Target, Immunity protein 8 from Listeria: MKKQNRLELVLLQEIHSTELDLPLKEWQPSPQEEIYLVVDMFIGTNDVKKGGNYFYVLVVTPGAINKLQHVPKEKRKLIVMEHYSYDLLLKKIEIILEKCSKENWDDSCQALQNYFYWEFENYKS

Starting minibinder: PVRLDELSSEERAAIFFELQPVVRAWRIRRGGRASPEDHRVMKDLLRLYAEHGDVFTPEELLREV

Co-folded model of the target and the binder:
């Protein structure tokens, strides 16, 4: 079988937060130093026929980290920001996606799980 | 809906993670593939559960989404 080349890029196709009534891009929290938000992402490749998967991450400011006592440290997947901004959040995510792009989706998906909650994490069957 | 807005950020996140497996199971019964529709379903369910979760299970509410 021929190996897939490294041109199968992992791309952020959609980004949302289910708790917000407006697009994440338009959300302007106040203060930007007190953020605790679940961000959900639809992540796939440049081949739209292959679809993708949902991933989640907690976006928090440092002061909100004490609110995570109910989440075991080994299960915490966080993006920590001193001051929330949409542009900075996207930059942090894109760096992660670049690091996680592998020869095929299965390997990329495994790499993404080091940074984000995968929708099938802990799913059996 | 006013009740979702009354919750703290950590309470909303906790509910999100409680509901995620329910939405996943619902999707699997429909054919098991993730789609942008899943986001809308989760958003609607989260709002309904915040408002009515003391009376209805997530599975009951999912019929209304």
């Amino acid at each position: 079988m021929k190996k897939q080349n490294r041109l199968e890029l992992v791309l952020l196709q959609e980004i949302h937060s289910t708790e917000l009534d407006l697009p994440l891009k338009e959300w302007q929290p106040s203060p930007q130093e007190e953020i605790y938000l679940v961000v959900d992402m639809f992540i796939g490749t440049n081949d739209v026929k292959k679809g993708g998967n949902y991933f989640y991450v907690l976006v928090v400011t440092p002061g909100a980290i004490n609110k995570l006592q109910h989440v075991p440290k080994e299960k915490r997947k966080l993006i920590v920001m001193e001051h929330y901004s949409y542009d900075l959040l996207l930059k942090k995510i894109e760096i992660i996606l670049e690091k996680c792009s592998k020869e095929n989706w299965d390997d990329s998906c495994q790499a993404l799980q080091n940074y984000f909650y995968w929708e099938f994490e802990n799913y059996k069957s | 809906p006013v009740r979702l807005d009354e919750l703290s950020s950590e309470e909303r996140a906790a509910i999100f993670f409680e509901l995620q497996p329910v939405v996943r199971a619902w999707r699997i019964r429909r054919g098991g593939r993730a789609s942008p529709e899943d986001h809308r379903v989760m958003k609607d369910l989260l709002r309904l559960y915040a408002e009515h979760g003391d009376v209805f299970t997530p599975e009951e509410l999912l019929r209304e989404v």

All structures and binding changes described here were predicted by computation, and none was measured.

## Variant 1: Glu10

The binding outlook for p.Glu10Gln was likely negative. In helix 1 of the binder, Glu10 had rested against target Tyr36 and Lys67, forming a salt bridge with the lysine. Glutamine removed the charge, but the variant could not be placed reliably on the target, so the cause stayed uncertain. The starting design remained the reference, meaning the best design so far.

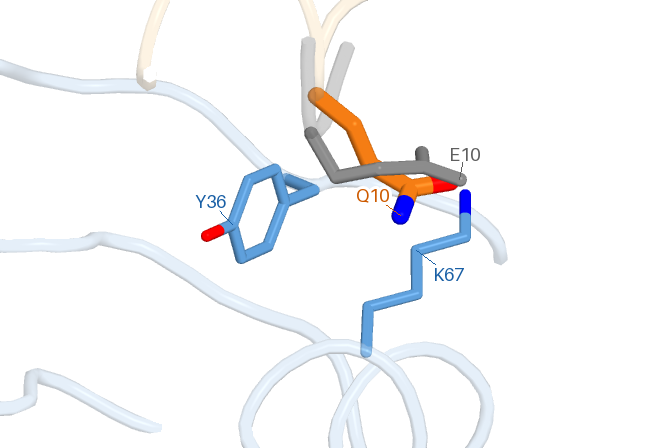
Close-up of p.Glu10Gln, with the old side chain in gray, the new one in orange, and target Tyr36 and Lys67 in blue. Only one of the repeated predictions is pictured each time, with dashes for its possible hydrogen bonds; the text counts only contacts that most of the models share.

## Variant 2: Arg24

In silico, the p.Arg24Lys variant's affinity declined relative to the reference. Arg24, in helix 1, had hydrogen-bonded to the backbone of target Glu119 and lain against Phe120 and Tyr123. Lysine bonded to the target's Glu121 backbone instead and left Tyr123, while binder Gln20 also lost its bond to Glu119. Arginine's longer reach and flat guanidinium group probably suited this aromatic loop better, and it was retained.

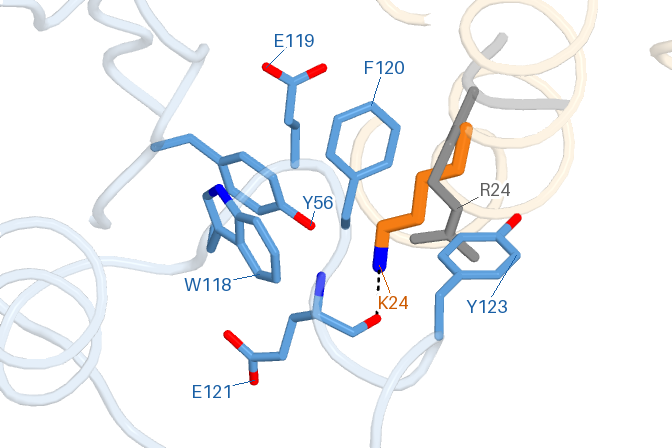
The p.Arg24Lys substitution beside target Glu119, Phe120, Glu121 and Tyr123.

## Variant 3: His39

With p.His39Gln applied, binding was expected to weaken sharply. His39, in helix 2, had sat against target His16 and Thr18 and hydrogen-bonded to Asp40. No dependable complex emerged for the variant, leaving only the inference that a flexible amide could not reproduce the ring's fit. His39 stayed.

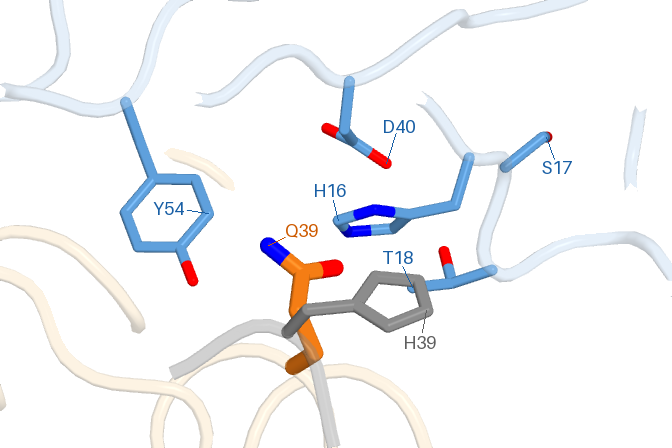
The p.His39Gln substitution among target His16, Thr18, Asp40 and Tyr54.

## Variant 4: Ala25

Swapping in p.Ala25Asp gave a stronger predicted binder. Ala25, in helix 1, had made no lasting target contact, and aspartate only grazed target Tyr123. In helix 2, binder Arg47 gained hydrogen bonds to the target backbone at Thr18, Glu19 and Leu20, while binder Lys43 let go of Thr18 and Leu20. Local contacts did not explain the gain, which may have been indirect. This variant became the reference.

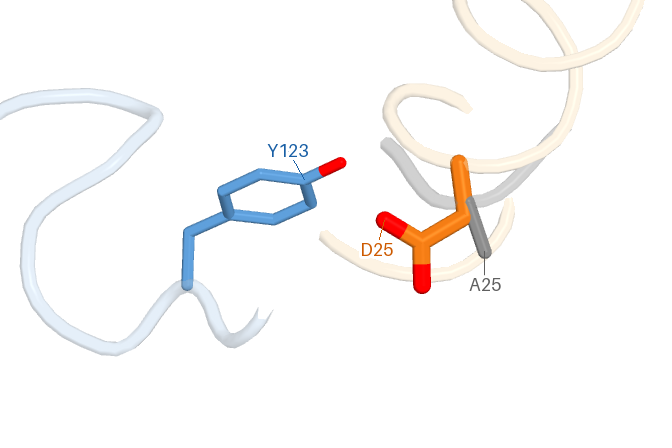
The p.Ala25Asp substitution near target Tyr123.

## Variant 5: His39

The p.His39Asp variant's computed affinity seemed lower than that of the reference. Aspartate hydrogen-bonded to target His16 and Thr18, but put a negative charge beside Asp40, histidine's former partner. Binder Leu4 and Leu46 also lost touch with target Glu19. Repulsion plausibly contributed, although neutral glutamine had also fared poorly, suggesting that the ring itself mattered. The substitution was dropped.

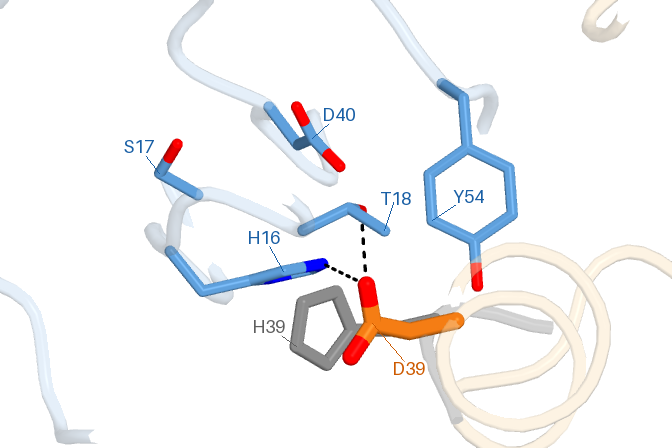
The p.His39Asp substitution with target His16, Thr18 and Asp40.

## Variant 6: Arg27

According to the model, p.Arg27Phe likely diminished binding by a wide margin. Arg27, in helix 1, had formed a salt bridge with target Glu119. A phenyl ring offers a carboxylate no countercharge, which may explain the drop, but the variant's placement was too uncertain to assign contacts. Arginine was kept.

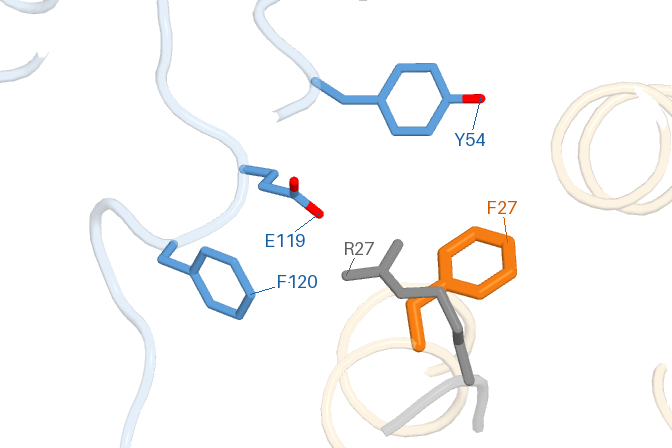
The p.Arg27Phe variant laid onto the earlier design's pose, with target Tyr54, Glu119 and Phe120.

## Variant 7: Ser9

For p.Ser9Ile, the predicted binding outlook was strongly negative. Ser9, in helix 1, had fitted against target Tyr36, whereas isoleucine only brushed Tyr36 and Glu19. Among other shifts, binder Arg12 lost its salt bridge to target Glu19, and binder Phe17 traded target Tyr56 for Lys75. The bulkier, branched side chain may have disturbed how the helix sat. The reference was unchanged.

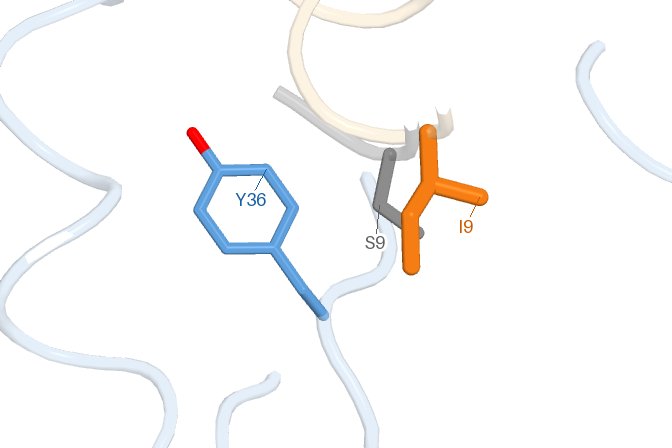
The p.Ser9Ile substitution next to target Tyr36.

## Variant 8: Leu4

In silico, the p.Leu4Tyr variant's affinity improved over the reference. Both side chains leaned on target Glu19 from the binder's N-terminal loop. Binder Lys43 gained a salt bridge to target Asp21 and a backbone hydrogen bond to Leu20. Meanwhile, target Glu19 lost its salt bridge with binder Arg12 and its contact with Leu46, and target Thr18 parted from binder Phe16. The broader ring or the re-engaged lysine may have outweighed those losses. Tyr4 was carried forward.

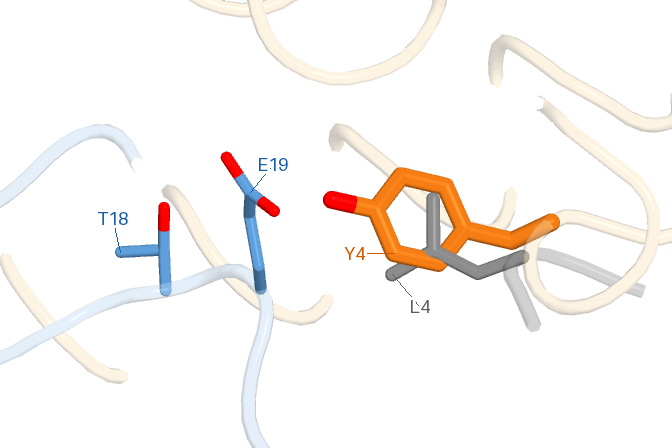
The p.Leu4Tyr substitution alongside target Thr18 and Glu19.

## Variant 9: Leu46

With p.Leu46Gln in place, contact with the target was predicted to strengthen. Leu46, in helix 2, had touched target Thr18; glutamine kept that contact and added a hydrogen bond. An amide probably suited this polar loop better than a hydrocarbon did. Binder Arg12 regained its salt bridge to target Glu19 and binder His39 reached target Tyr54, although the binder lost Ser35's backbone bond and Lys43's salt bridge. This became the new reference.

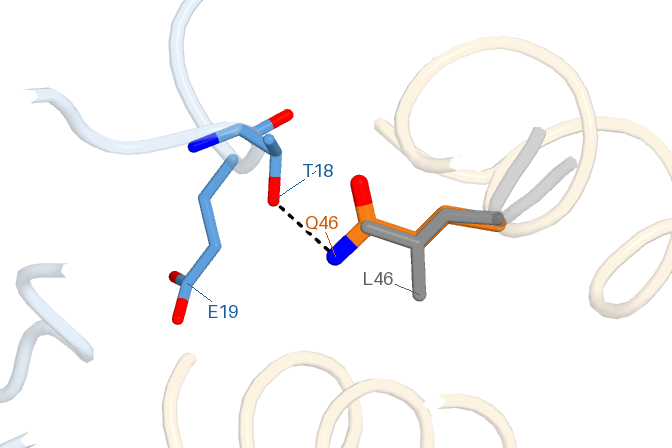
The p.Leu46Gln substitution facing target Thr18 and Glu19.

## Variant 10: Ile28

Swapping in p.Ile28Met left predicted binding much like that of the reference. Ile28, in helix 1, had met target Phe120 and Tyr123, while methionine met only Phe120. Hydrophobic contact with that ring was apparently enough at this position. The substitution was not adopted.

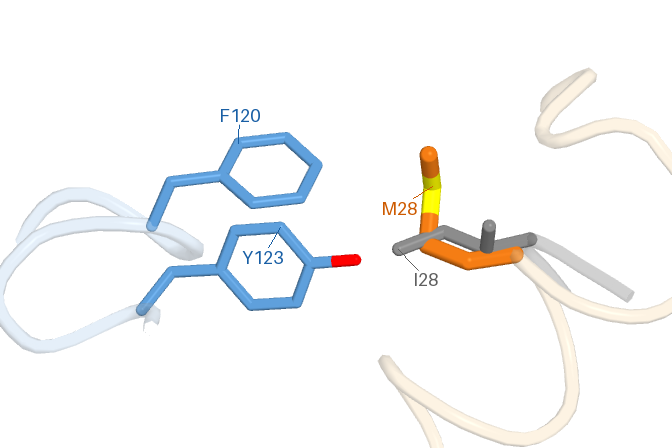
The p.Ile28Met substitution by target Phe120 and Tyr123.

## Variant 11: Asp5

The p.Asp5Ser variant's modelled affinity appeared about the same as the reference's. Asp5, in the binder's N-terminal loop, had lain near the similarly charged target Asp21, and serine made no persistent contact. Any repulsion relieved was presumably weak, as is common between solvent-exposed charges. Asp5 remained.

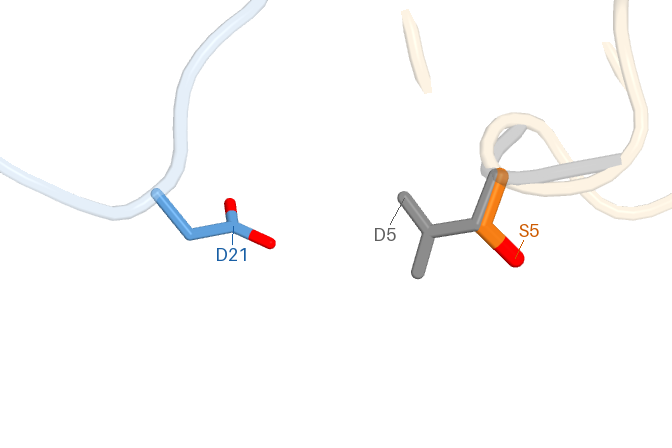
The p.Asp5Ser substitution near target Asp21.

## Variant 12: Ser35

By the model's account, p.Ser35Lys likely reduced binding. Ser35, in the loop before helix 2, had only skimmed target Tyr54. Lys35 bonded to that tyrosine through its backbone, and binder Pro36 gained contacts with target Glu14, Phe42 and Tyr54. However, binder Ala34 left target Phe42, and binder Arg24 lost its bond to the target's Glu119 backbone. The rearrangement may have cost more than it added, and serine was retained.

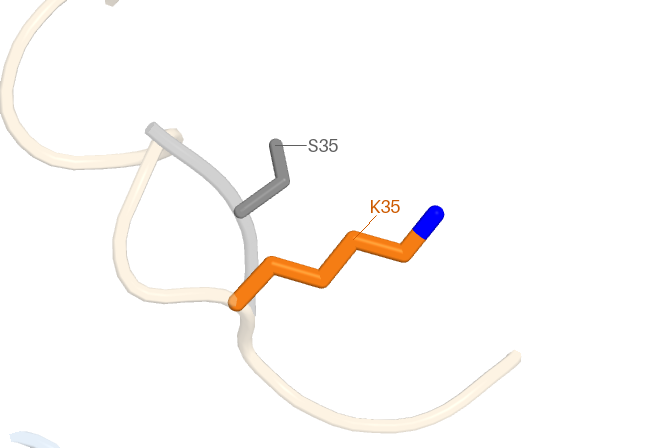
The p.Ser35Lys substitution, with no target residue close enough to be drawn.

## Variant 13: Lys43

The binding outlook for p.Lys43His was likely neutral. Lys43, in helix 2, had contacted target Thr18 and hydrogen-bonded to the Leu20 backbone. Histidine stayed against Thr18 and bonded to target Asp21 instead, so one polar link seemed to stand in for another. The reference kept lysine.

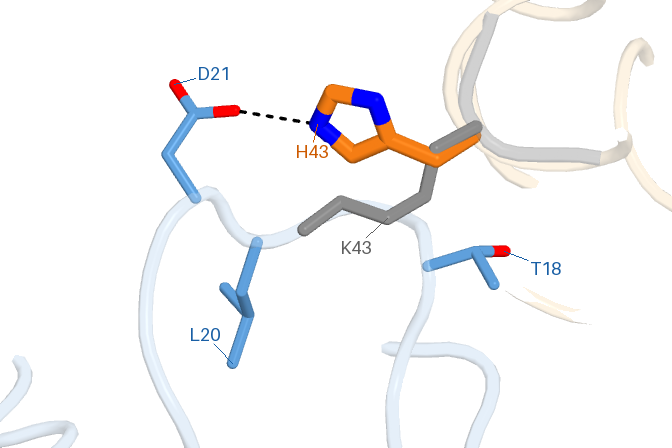
The p.Lys43His substitution with target Thr18, Leu20 and Asp21.

## Variant 14: Glu64

In silico, the p.Glu64Arg variant's affinity was on par with the reference. Neither residue engaged the target consistently from this site in helix 3, which probably explains why reversing the charge mattered so little. The change was not carried forward.

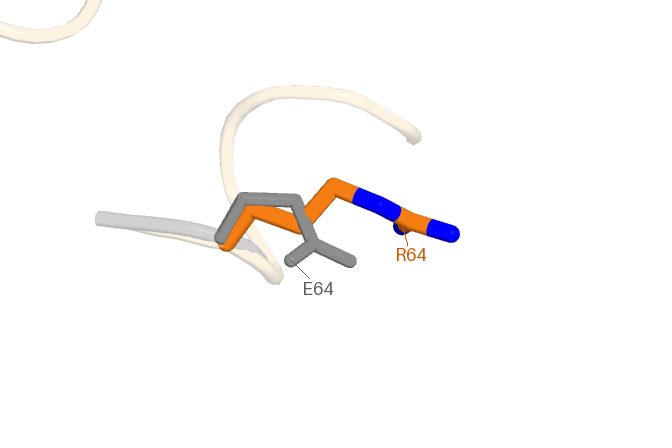
The p.Glu64Arg substitution, with no target residue near enough to show.

## Variant 15: Glu10

Under p.Glu10Val, binding was expected to persist largely unchanged. Valine still rested against target Tyr36 and Lys67, without the salt bridge. That bridge therefore looked dispensable here, and charge loss alone was a doubtful explanation for the earlier glutamine result, although that variant had a different background. Glu10 stayed in the reference.

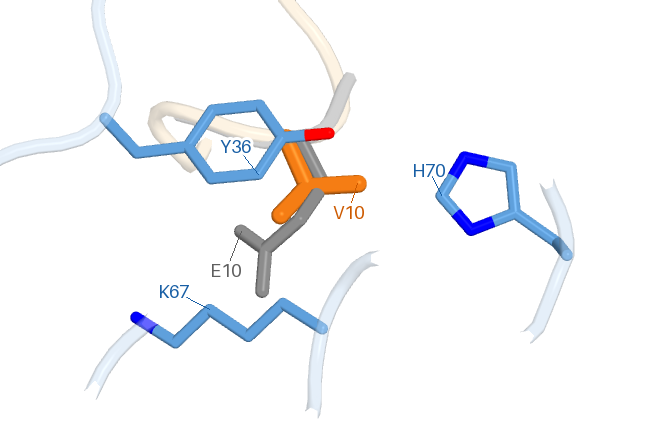
The p.Glu10Val substitution among target Tyr36, Lys67 and His70.

## Variant 16: Phe16

Swapping in p.Phe16Val produced a weaker predicted binder. From helix 1, Phe16 had covered Val38 and Tyr56 on the target's strands. Valine touched target Val38 and Glu19 but no longer Tyr56, which binder Phe17 picked up. Binder Gln20 lost its bond to the target's Glu119 backbone, and binder Tyr4 left target Glu19. Valine was probably too small to fill the ring's place, and it was set aside.

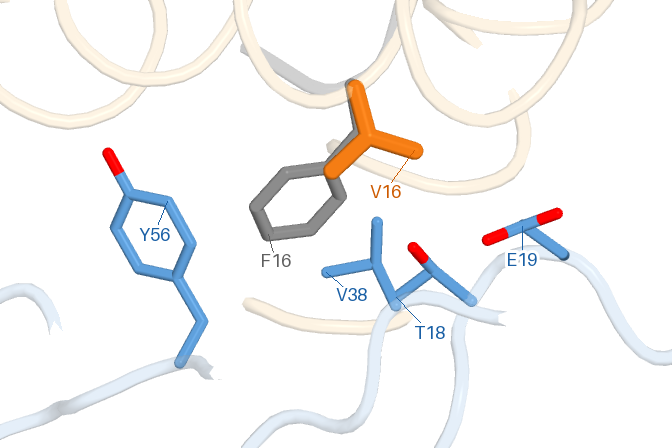
The p.Phe16Val substitution beside target Glu19, Val38 and Tyr56.

## Variant 17: Gln46

The p.Gln46Tyr variant's predicted affinity appeared lower than the reference's. Tyrosine still touched target Thr18 but lacked glutamine's hydrogen bond, as leucine had. Binder Gln20 and Arg24 also lost their bonds to the target's Glu119 backbone, and binder Ala34 left target Tyr54, hinting that the bulky ring shifted the binder. Gln46 was kept.

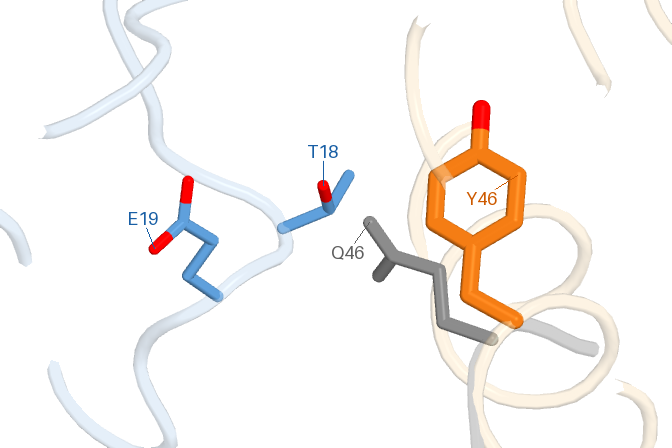
The p.Gln46Tyr substitution next to target Thr18 and Glu19.

## Variant 18: Lys43

The model indicated that p.Lys43Phe likely diminished binding. Phenylalanine lay against target Thr18 and Asp21, but its ring could not supply the hydrogen bonding that lysine or histidine had. Binder Arg47 lost its salt bridge to target Asp21, and binder Gln20 its bond to target Glu119. A nonpolar ring seemed a poor match for the acidic loop around Asp21, and the reference stood.

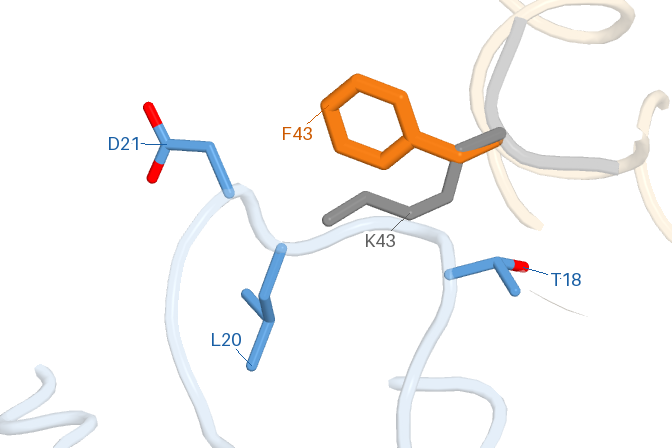
The p.Lys43Phe substitution facing target Thr18, Leu20 and Asp21.

## Overall design and target preferences

The best design was variant 9, carrying p.Ala25Asp/p.Leu4Tyr/p.Leu46Gln, and its predicted binding was far better than that of the start.

Final sequence: PVRYDELSSEERAAIFFELQPVVRDWRIRRGGRASPEDHRVMKDLQRLYAEHGDVFTPEELLREV

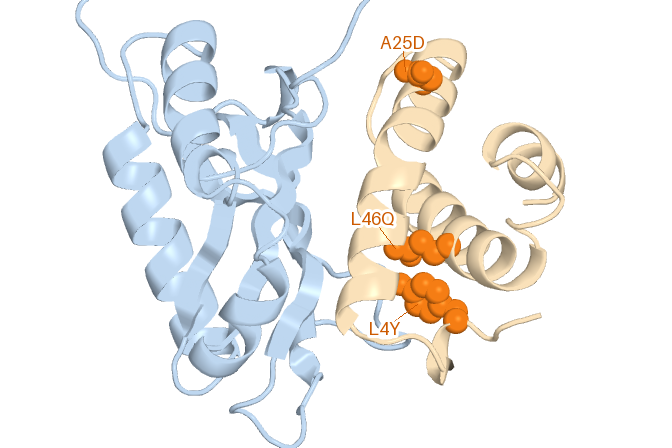
The whole final complex, with the target in pale blue, the binder in pale orange, and side chains that differ from the start as orange spheres.

Along binder helix 1, the predictions favored a small residue at position 9 against target Tyr36, an aromatic ring at 16 over target Val38 and Tyr56, and arginines at 24 and 27 for the backbone and carboxylate of target Glu119. Hydrogen bonds to that backbone from binder Gln20 or Arg24 were repeatedly missing in lower-ranked variants. Position 28 accepted isoleucine or methionine, and position 10 glutamate or valine, though glutamine fared worse.

Along helix 2, they favored histidine at 39 beside target Asp40, and hydrogen-bonding side chains facing the target loop from Thr18 to Asp21: lysine or histidine at 43 and glutamine at 46. Binder Arg47 also engaged that loop but was never varied. Elsewhere, tyrosine at 4 and aspartate at 25 were preferred for less clear reasons, while the changes at 5 and 64 made little difference.

The substitutions to avoid most, by prediction, were branched bulk at binder position 9, a nonpolar ring at 27 and replacement of the histidine at 39. Shorter side chains at 16 or 24, lysine at 35 and large aromatic rings at 43 or 46 were also disfavored.